# Redesigning a nanobody against an anti-sigma factor antagonist

We begin with a 125-residue nanobody whose three binding loops, the CDRs, rest against a mostly helical surface of an anti-sigma factor antagonist from a Gammaproteobacteria bacterium. All structures and binding effects here are computed, not measured.

Target: MTVWRTRNEPDRHRARRSNARHATPAVLGLTCRQEAPMEIATERDGGTLLLTVSGRIDGLNAHEFQDSATGAIEDADGHVILDFENVSYISSAGLRAVLLIAKTVRERHAQFAVCSLTKLVDEVFRISGFDNIVPIHETRAAAVAAAQR

Starting nanobody: DVQLVESGGGLVQPGGSLRLSCAASGRTISDYTMGWFRQAPGKAREFVVAILLLGQTRDAVSLEGRFTISRDNAKNTVYLQINSLRPEDTAVYYCASADPTQVSAFLQGLGIDYWGQGTLVTVSS

Here is the predicted structure of the unmutated complex.
Amino acid sequence: MTVWRTRNEPDRHRARRSNARHATPAVLGLTCRQEAPMEIATERDGGTLLLTVSGRIDGLNAHEFQDSATGAIEDADGHVILDFENVSYISSAGLRAVLLIAKTVRERHAQFAVCSLTKLVDEVFRISGFDNIVPIHETRAAAVAAAQR
Amino acid sequence: DVQLVESGGGLVQPGGSLRLSCAASGRTISDYTMGWFRQAPGKAREFVVAILLLGQTRDAVSLEGRFTISRDNAKNTVYLQINSLRPEDTAVYYCASADPTQVSAFLQGLGIDYWGQGTLVTVSS
Repeated sequence: MTVWRTRNEPDRHRARRSNARHATPAVLGLTCRQEAPMEIATERDGGTLLLTVSGRIDGLNAHEFQDSATGAIEDADGHVILDFENVSYISSAGLRAVLLIAKTVRERHAQFAVCSLTKLVDEVFRISGFDNIVPIHETRAAAVAAAQR
Repeated sequence: DVQLVESGGGLVQPGGSLRLSCAASGRTISDYTMGWFRQAPGKAREFVVAILLLGQTRDAVSLEGRFTISRDNAKNTVYLQINSLRPEDTAVYYCASADPTQVSAFLQGLGIDYWGQGTLVTVSS
């Protein structure tokens, strides 16, 4: 089944009327499949909050991304790390969300970092000059090691 | 409706100090890149200093650390402290505001959303 993408929306529906023969779904324009939405997984160890982000971050979900990330922060979190290994795309709205998350972390007197940028996302961060604002580590291990100092 | 209003310019002697203010309305300064540029007579507008989203500052290396930016978020106001004033510091000083995501562009004087009207600083004996 060929994947077709147009927008990144939460997957709310699956086609369940698929007793049609194989050619029917493909021929009848089942050309679009729902992508998994942007997701955040939370891990915590020793005062470090690790947020593993997956998917695309764009104008449609940047507010949700920001709200979810900031909502995960607890008073005991001295370090917050965004792991972007599974982030394939970030828009300007997404960059703004990262900055606002970083601001929230700073206001809580905690430290913030990003790690594991894909090549494309790393280019966006560097062209924008994001390294002037937030620490960026090559790997999760490097980011965690920096947080333990 | 964003407005940036500079004040504090005037005539000062060489070696003196001056503090400029930029009162902002319509935009919360702690959410944006804020900075100062200047334009001397017959010259292009040039970058002086910036304060970034998380409070980091950047200054033009050629100014040898004599220019310091700060902000007071409660007053929504950005300041420029100028020390050891020299005649070549004579210029119109402009406050600037821009999207916090485009730091490299801001430092080059690009991507500025809003400019103030400017305040004149004259350094003369």

Numbering is sequential along each chain, without an antibody scheme. In CDR1, S30 hydrogen-bonds to target K103, and D31 forms a salt bridge with it. In CDR2, L53 and L54 lie along that lysine's helix, while L52, Q56 and R58 meet target N132 and I133. In CDR3, P100 and T101 cover target L99, and V103 and S104 bond to the backbone of target S128.

Each trial builds on, and is compared with, the best design so far, which we call the baseline.

## Trial 1: S30L + S104T

The predicted binding outcome for S30L + S104T is a wash. Leucine gives up serine's hydrogen bonds to target K103, while threonine adds one to the backbone of target G129. The effects may cancel, and we keep neither replacement.

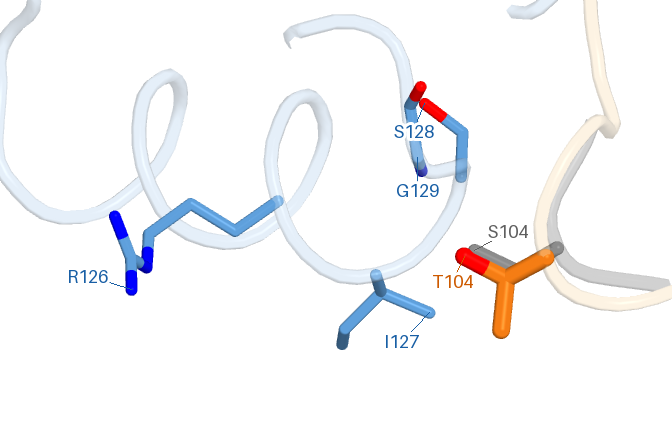
S104T, with the old side chain gray, the new one orange, and target residues including S128 and G129 blue. Dashes in these pictures mark polar contacts in a single prediction; some don't hold up in repeat predictions, and the text doesn't count them.

## Trial 2: S30N + S104D

S30N + S104D raises a flag for a possible large affinity loss. The variant cannot be placed reliably, so we cannot tell what becomes of the bonds to target K103 and S128. The baseline stands.

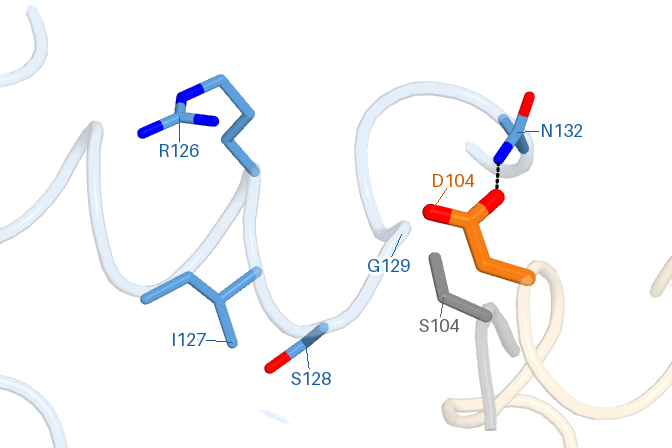
S104D beside target S128, G129 and N132.

## Trial 3: L52I + L53I + L54D

Once L52I + L53I + L54D is introduced, the nanobody is predicted to bind far more weakly. No dependable complex emerges. L54 normally lies against target A102, K103, R106 and I133, where burying a charge could be costly, though the isoleucines may share the blame. All three leucines stay.

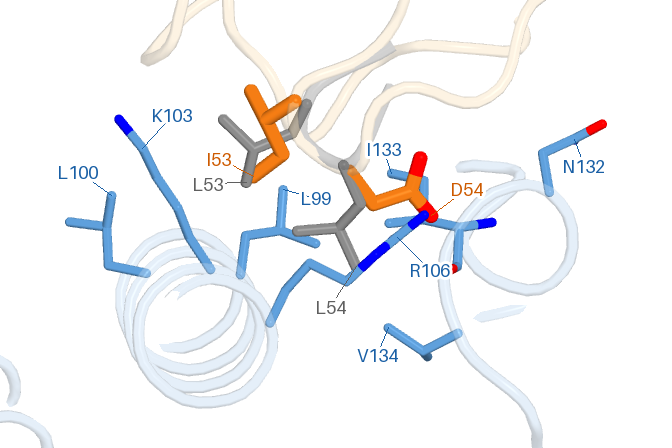
L54D and L53I overlaid on the earlier pose, near target L99, K103 and R106.

## Trial 4: Q56Y + D99Y + V103S

Carrying Q56Y + D99Y + V103S, the binder is severely impaired in modelled binding. Its placement is uncertain. Binder Q56 and V103 both touch target I133 in the baseline, so disturbed packing there is one possible cause. We discard the set.

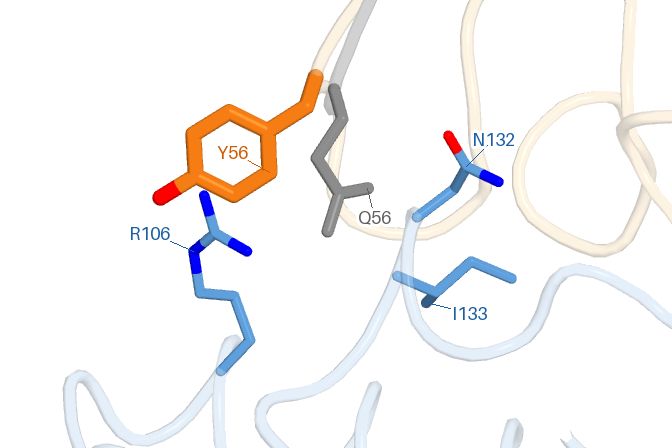
Q56Y overlaid on the earlier pose, near target R106, N132 and I133.

## Trial 5: D31R + R58K + D99G

For D31R + R58K + D99G, the computed outcome is a large loss. Without a trustworthy structure we can only infer why: arginine may repel target K103, and lysine may miss the bonds R58 makes to target N132. Nothing carries forward.

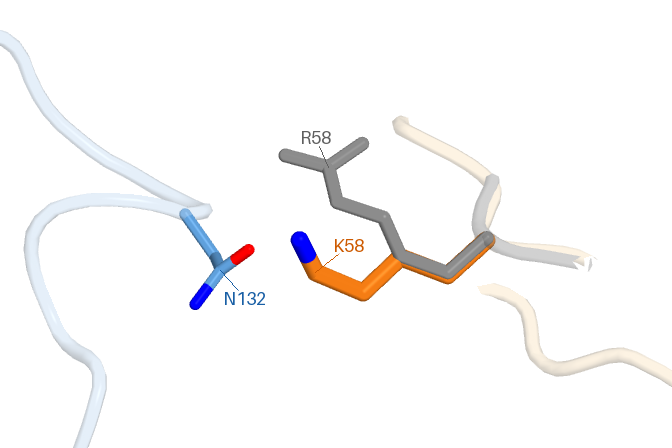
R58K overlaid on the earlier pose, beside target N132.

## Trial 6: Q56W

The prediction flags Q56W for a steep drop in affinity. Glutamine both touches target I133 and hydrogen-bonds to its backbone. The variant has no reliable geometry, but a bulky ring plausibly cannot do that job, which would also fit trial 4. Glutamine stays.

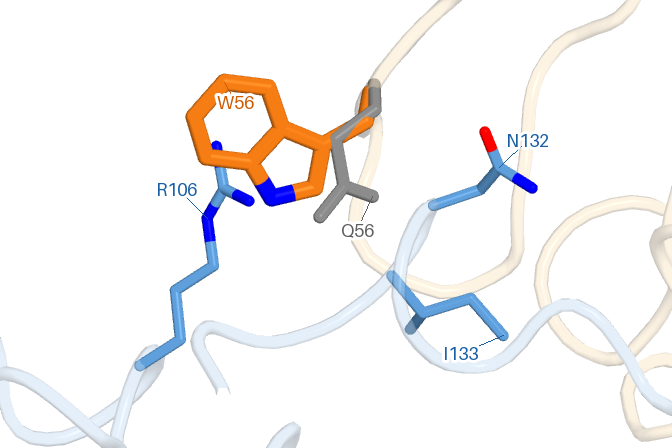
Q56W beside target R106, N132 and I133.

## Trial 7: L54D + V103I

With L54D + V103I in place, we expect a much weaker binder. Both original residues touch target I133, and their replacements yield no convincing complex. Suspicion falls on aspartate again, although it is not tested alone. We drop the pair.

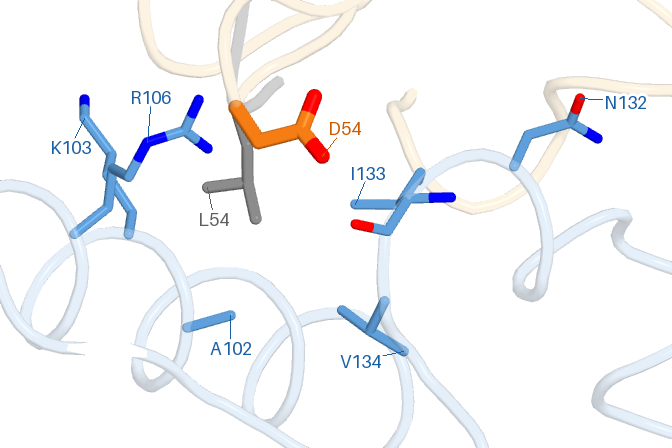
L54D overlaid on the earlier pose, among target A102, K103, R106 and I133.

## Trial 8: Y32R + L54T + D99Y

Carrying Y32R + L54T + D99Y, the nanobody falls far below the baseline in predicted binding. The new contacts are unresolved. Arginine may be repelled where Y32 meets target R96, and threonine offers less hydrophobic surface than leucine. We retain the starting design.

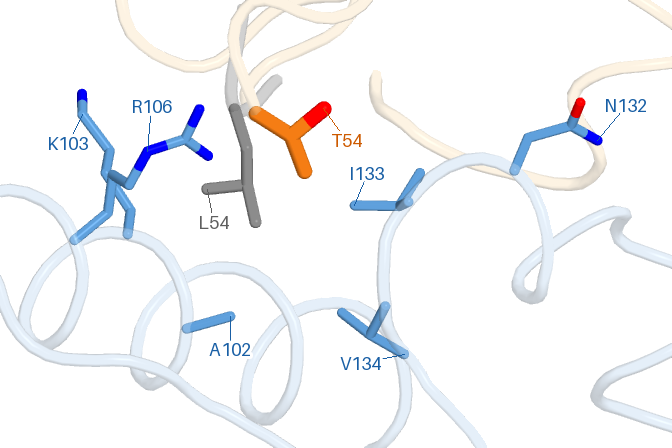
L54T overlaid on the earlier pose, among target A102, K103, R106 and I133.

## Trial 9: D31N

Against the baseline, the predicted outcome for D31N is a gain. The salt bridge to target K103 becomes a neutral hydrogen bond. Elsewhere, binder S104 gains a bond to the backbone of target G129, and S30 loses one to K103. A charge apparently isn't needed here, perhaps because an amide sheds water more cheaply. D31N joins the baseline.

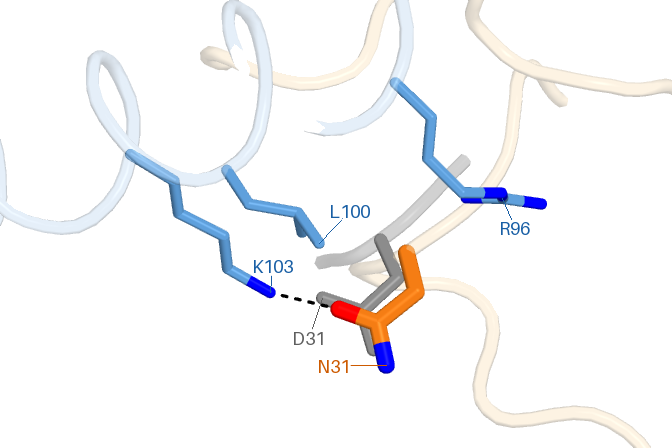
D31N beside target R96, L100 and K103.

## Trial 10: L52N

L52N is flagged for a possible large affinity gain. The binder shifts: where leucine touched target N132, asparagine lies against target W4, as do binder A50 and Q56. S30 regains its bond to target K103, while R58 loses its bonds to target N132 and L54 leaves target I133. The benefit probably comes from the new seating around the tryptophan's broad ring. We keep L52N.

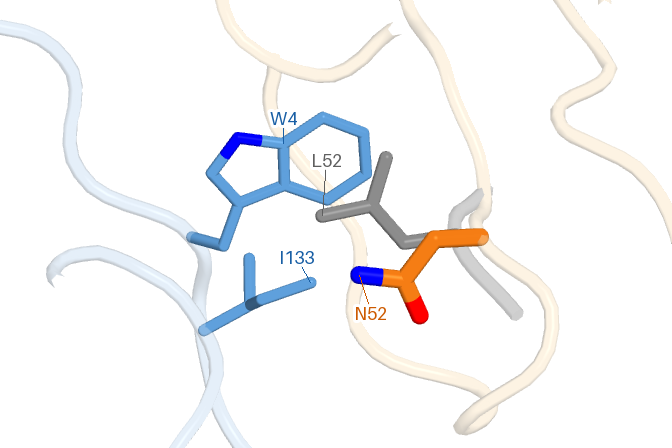
L52N near target W4 and I133, with the old binder overlaid on the new pose.

## Trial 11: G55D + R58Q

Once G55D + R58Q is introduced, modelled binding tightens. Glycine only grazed target R7, whereas aspartate forms a salt bridge with target R106. Glutamine preserves arginine's contact with target W4 and adds a hydrogen bond to its backbone. Both changes plausibly suit this arginine-rich surface, and they go forward with the credit undivided.

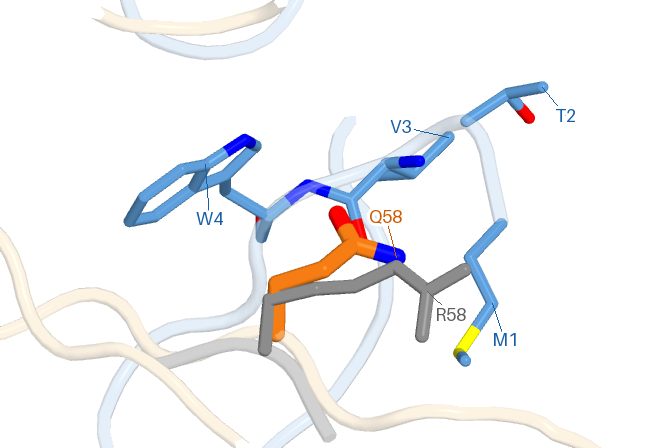
R58Q beside target T2, V3 and W4.

## Trial 12: T57S

Carrying T57S, the binder is essentially unchanged in predicted binding. Either residue pairs with target R5 through a main-chain hydrogen bond, so threonine's methyl group seems to matter little. We stay with T57.

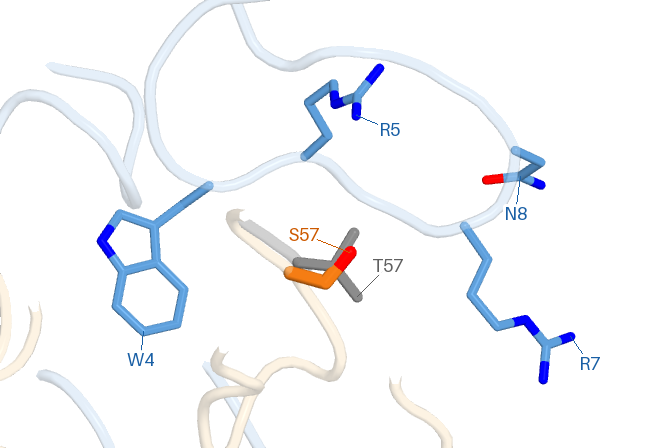
T57S beside target W4, R5 and R7.

## Trial 13: T101R

The computed result for T101R is a large loss. Threonine nestles against target L95, R96 and F130. Arginine reaches the backbone of target S92, but leaves F130 and brings its positive charge close to R96. Binder S30 also loses its bonds to target K103. Repulsion and bulk are likely causes, and threonine stays.

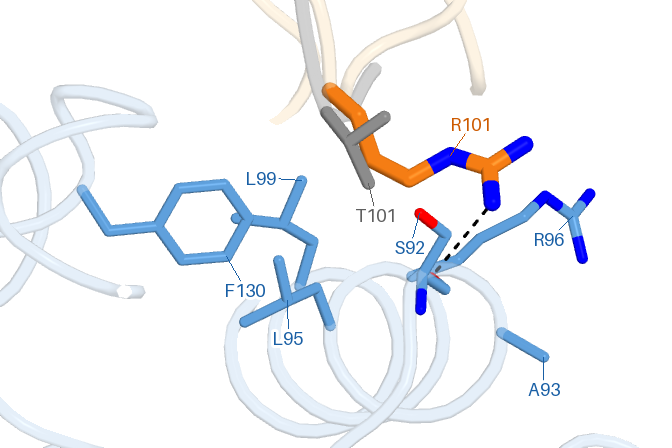
T101R among target S92, L95, R96 and F130.

## Trial 14: Y32R + Q56V + T101F

The flag on Y32R + Q56V + T101F is a possible affinity loss. The binder shifts, and arginine loses tyrosine's hydrogen bond to target R96. Valine still touches target I133, but lacks glutamine's bond to it and its reach to target W4, R5 and T6. Phenylalanine trades target L95 for S92. New bonds from binder S104 apparently do not compensate, so we discard all three.

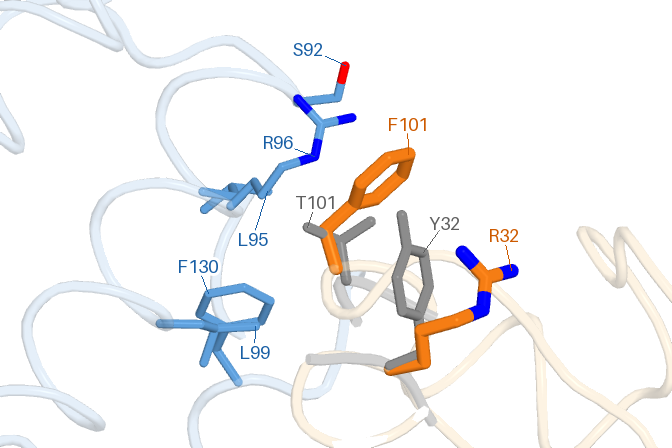
T101F and Y32R near target S92, R96 and F130.

## Trial 15: D59E

With D59E, the nanobody is expected to bind neither more tightly nor more weakly. Aspartate's salt bridge to target R5 disappears, and glutamate finds no lasting partner, suggesting that the bridge contributes little. D59 remains.

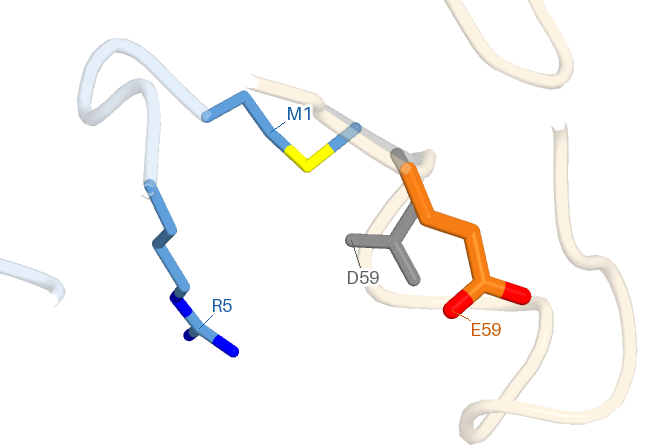
D59E near target M1 and R5.

## Trial 16: D99E + S104L + L107A

Carrying D99E + S104L + L107A, the binder improves on the baseline in predicted binding. Glutamate preserves a salt bridge to target R96. L104 rests against target S128 and G129 in place of serine's backbone bond, and A107 gives up leucine's contact with target W4.

Meanwhile, binder T33, Q58 and P100 gain contacts with target W4, T2 and L99 respectively, and S30 loses its backbone bond to target K103. Better overall packing may explain the gain, but no replacement is isolated. We keep all three.

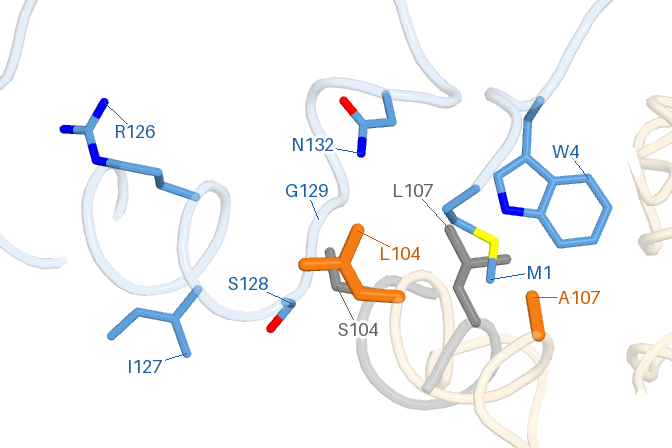
S104L and L107A near target W4, S128 and G129.

## Trial 17: P100E

The predicted outcome for P100E is a large loss. Proline sits against target L99, while the variant has no credible placement. Glutamate may both loosen the loop and push a charge against a hydrophobic side chain. Proline stays.

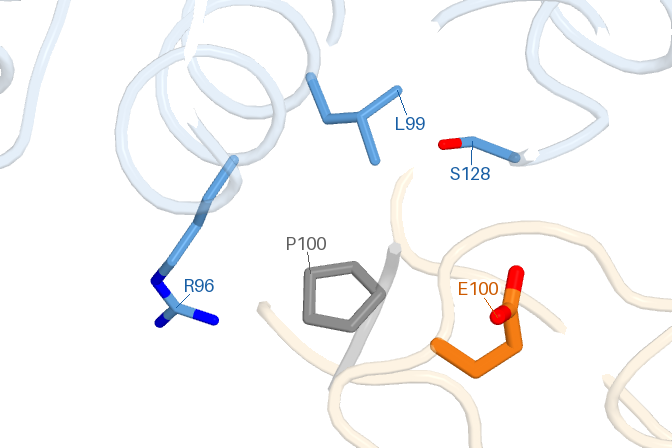
P100E overlaid on the earlier pose, near target R96, L99 and S128.

## D31N + L52N + G55D + R58Q + D99E + S104L + L107A

The best design comes from trial 16 and is predicted to bind far better than the start.

Final nanobody: DVQLVESGGGLVQPGGSLRLSCAASGRTISNYTMGWFRQAPGKAREFVVAINLLDQTQDAVSLEGRFTISRDNAKNTVYLQINSLRPEDTAVYYCASAEPTQVLAFAQGLGIDYWGQGTLVTVSS

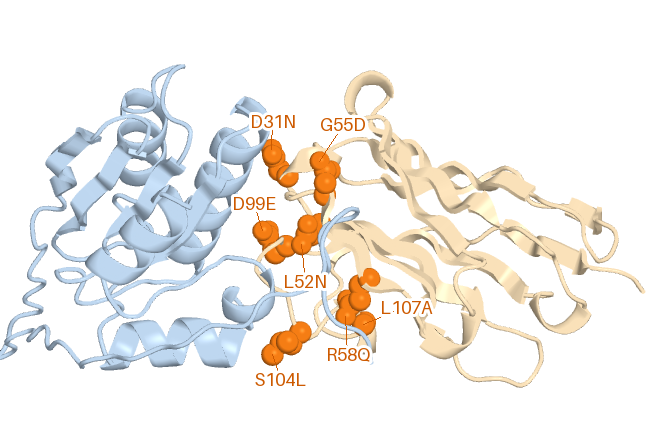
The final complex, with the target pale blue, the binder pale orange, and side chains that differ from the start as orange spheres.

So what does this target want? The predictions favor a binder that engages both its helices and its N-terminal stretch. Binder T33, A50, N52, Q56 and Q58 gather around target W4, with asparagine at 52 giving the clearest single gain. They also favor neutral N31 beside target K103, and designs with acids at 55 and 99, facing target R7 and R106, and R96, respectively.

Along the helices, the favored designs retain hydrophobic L53, L54 and V103 and compact P100 and T101, and add leucine at 104. The predictions argue against tryptophan at binder position 56, glutamate at 100 and arginine at 101. Polar replacements at 54 and arginine at 32 also look unfavorable, though we see them only in combination with other changes.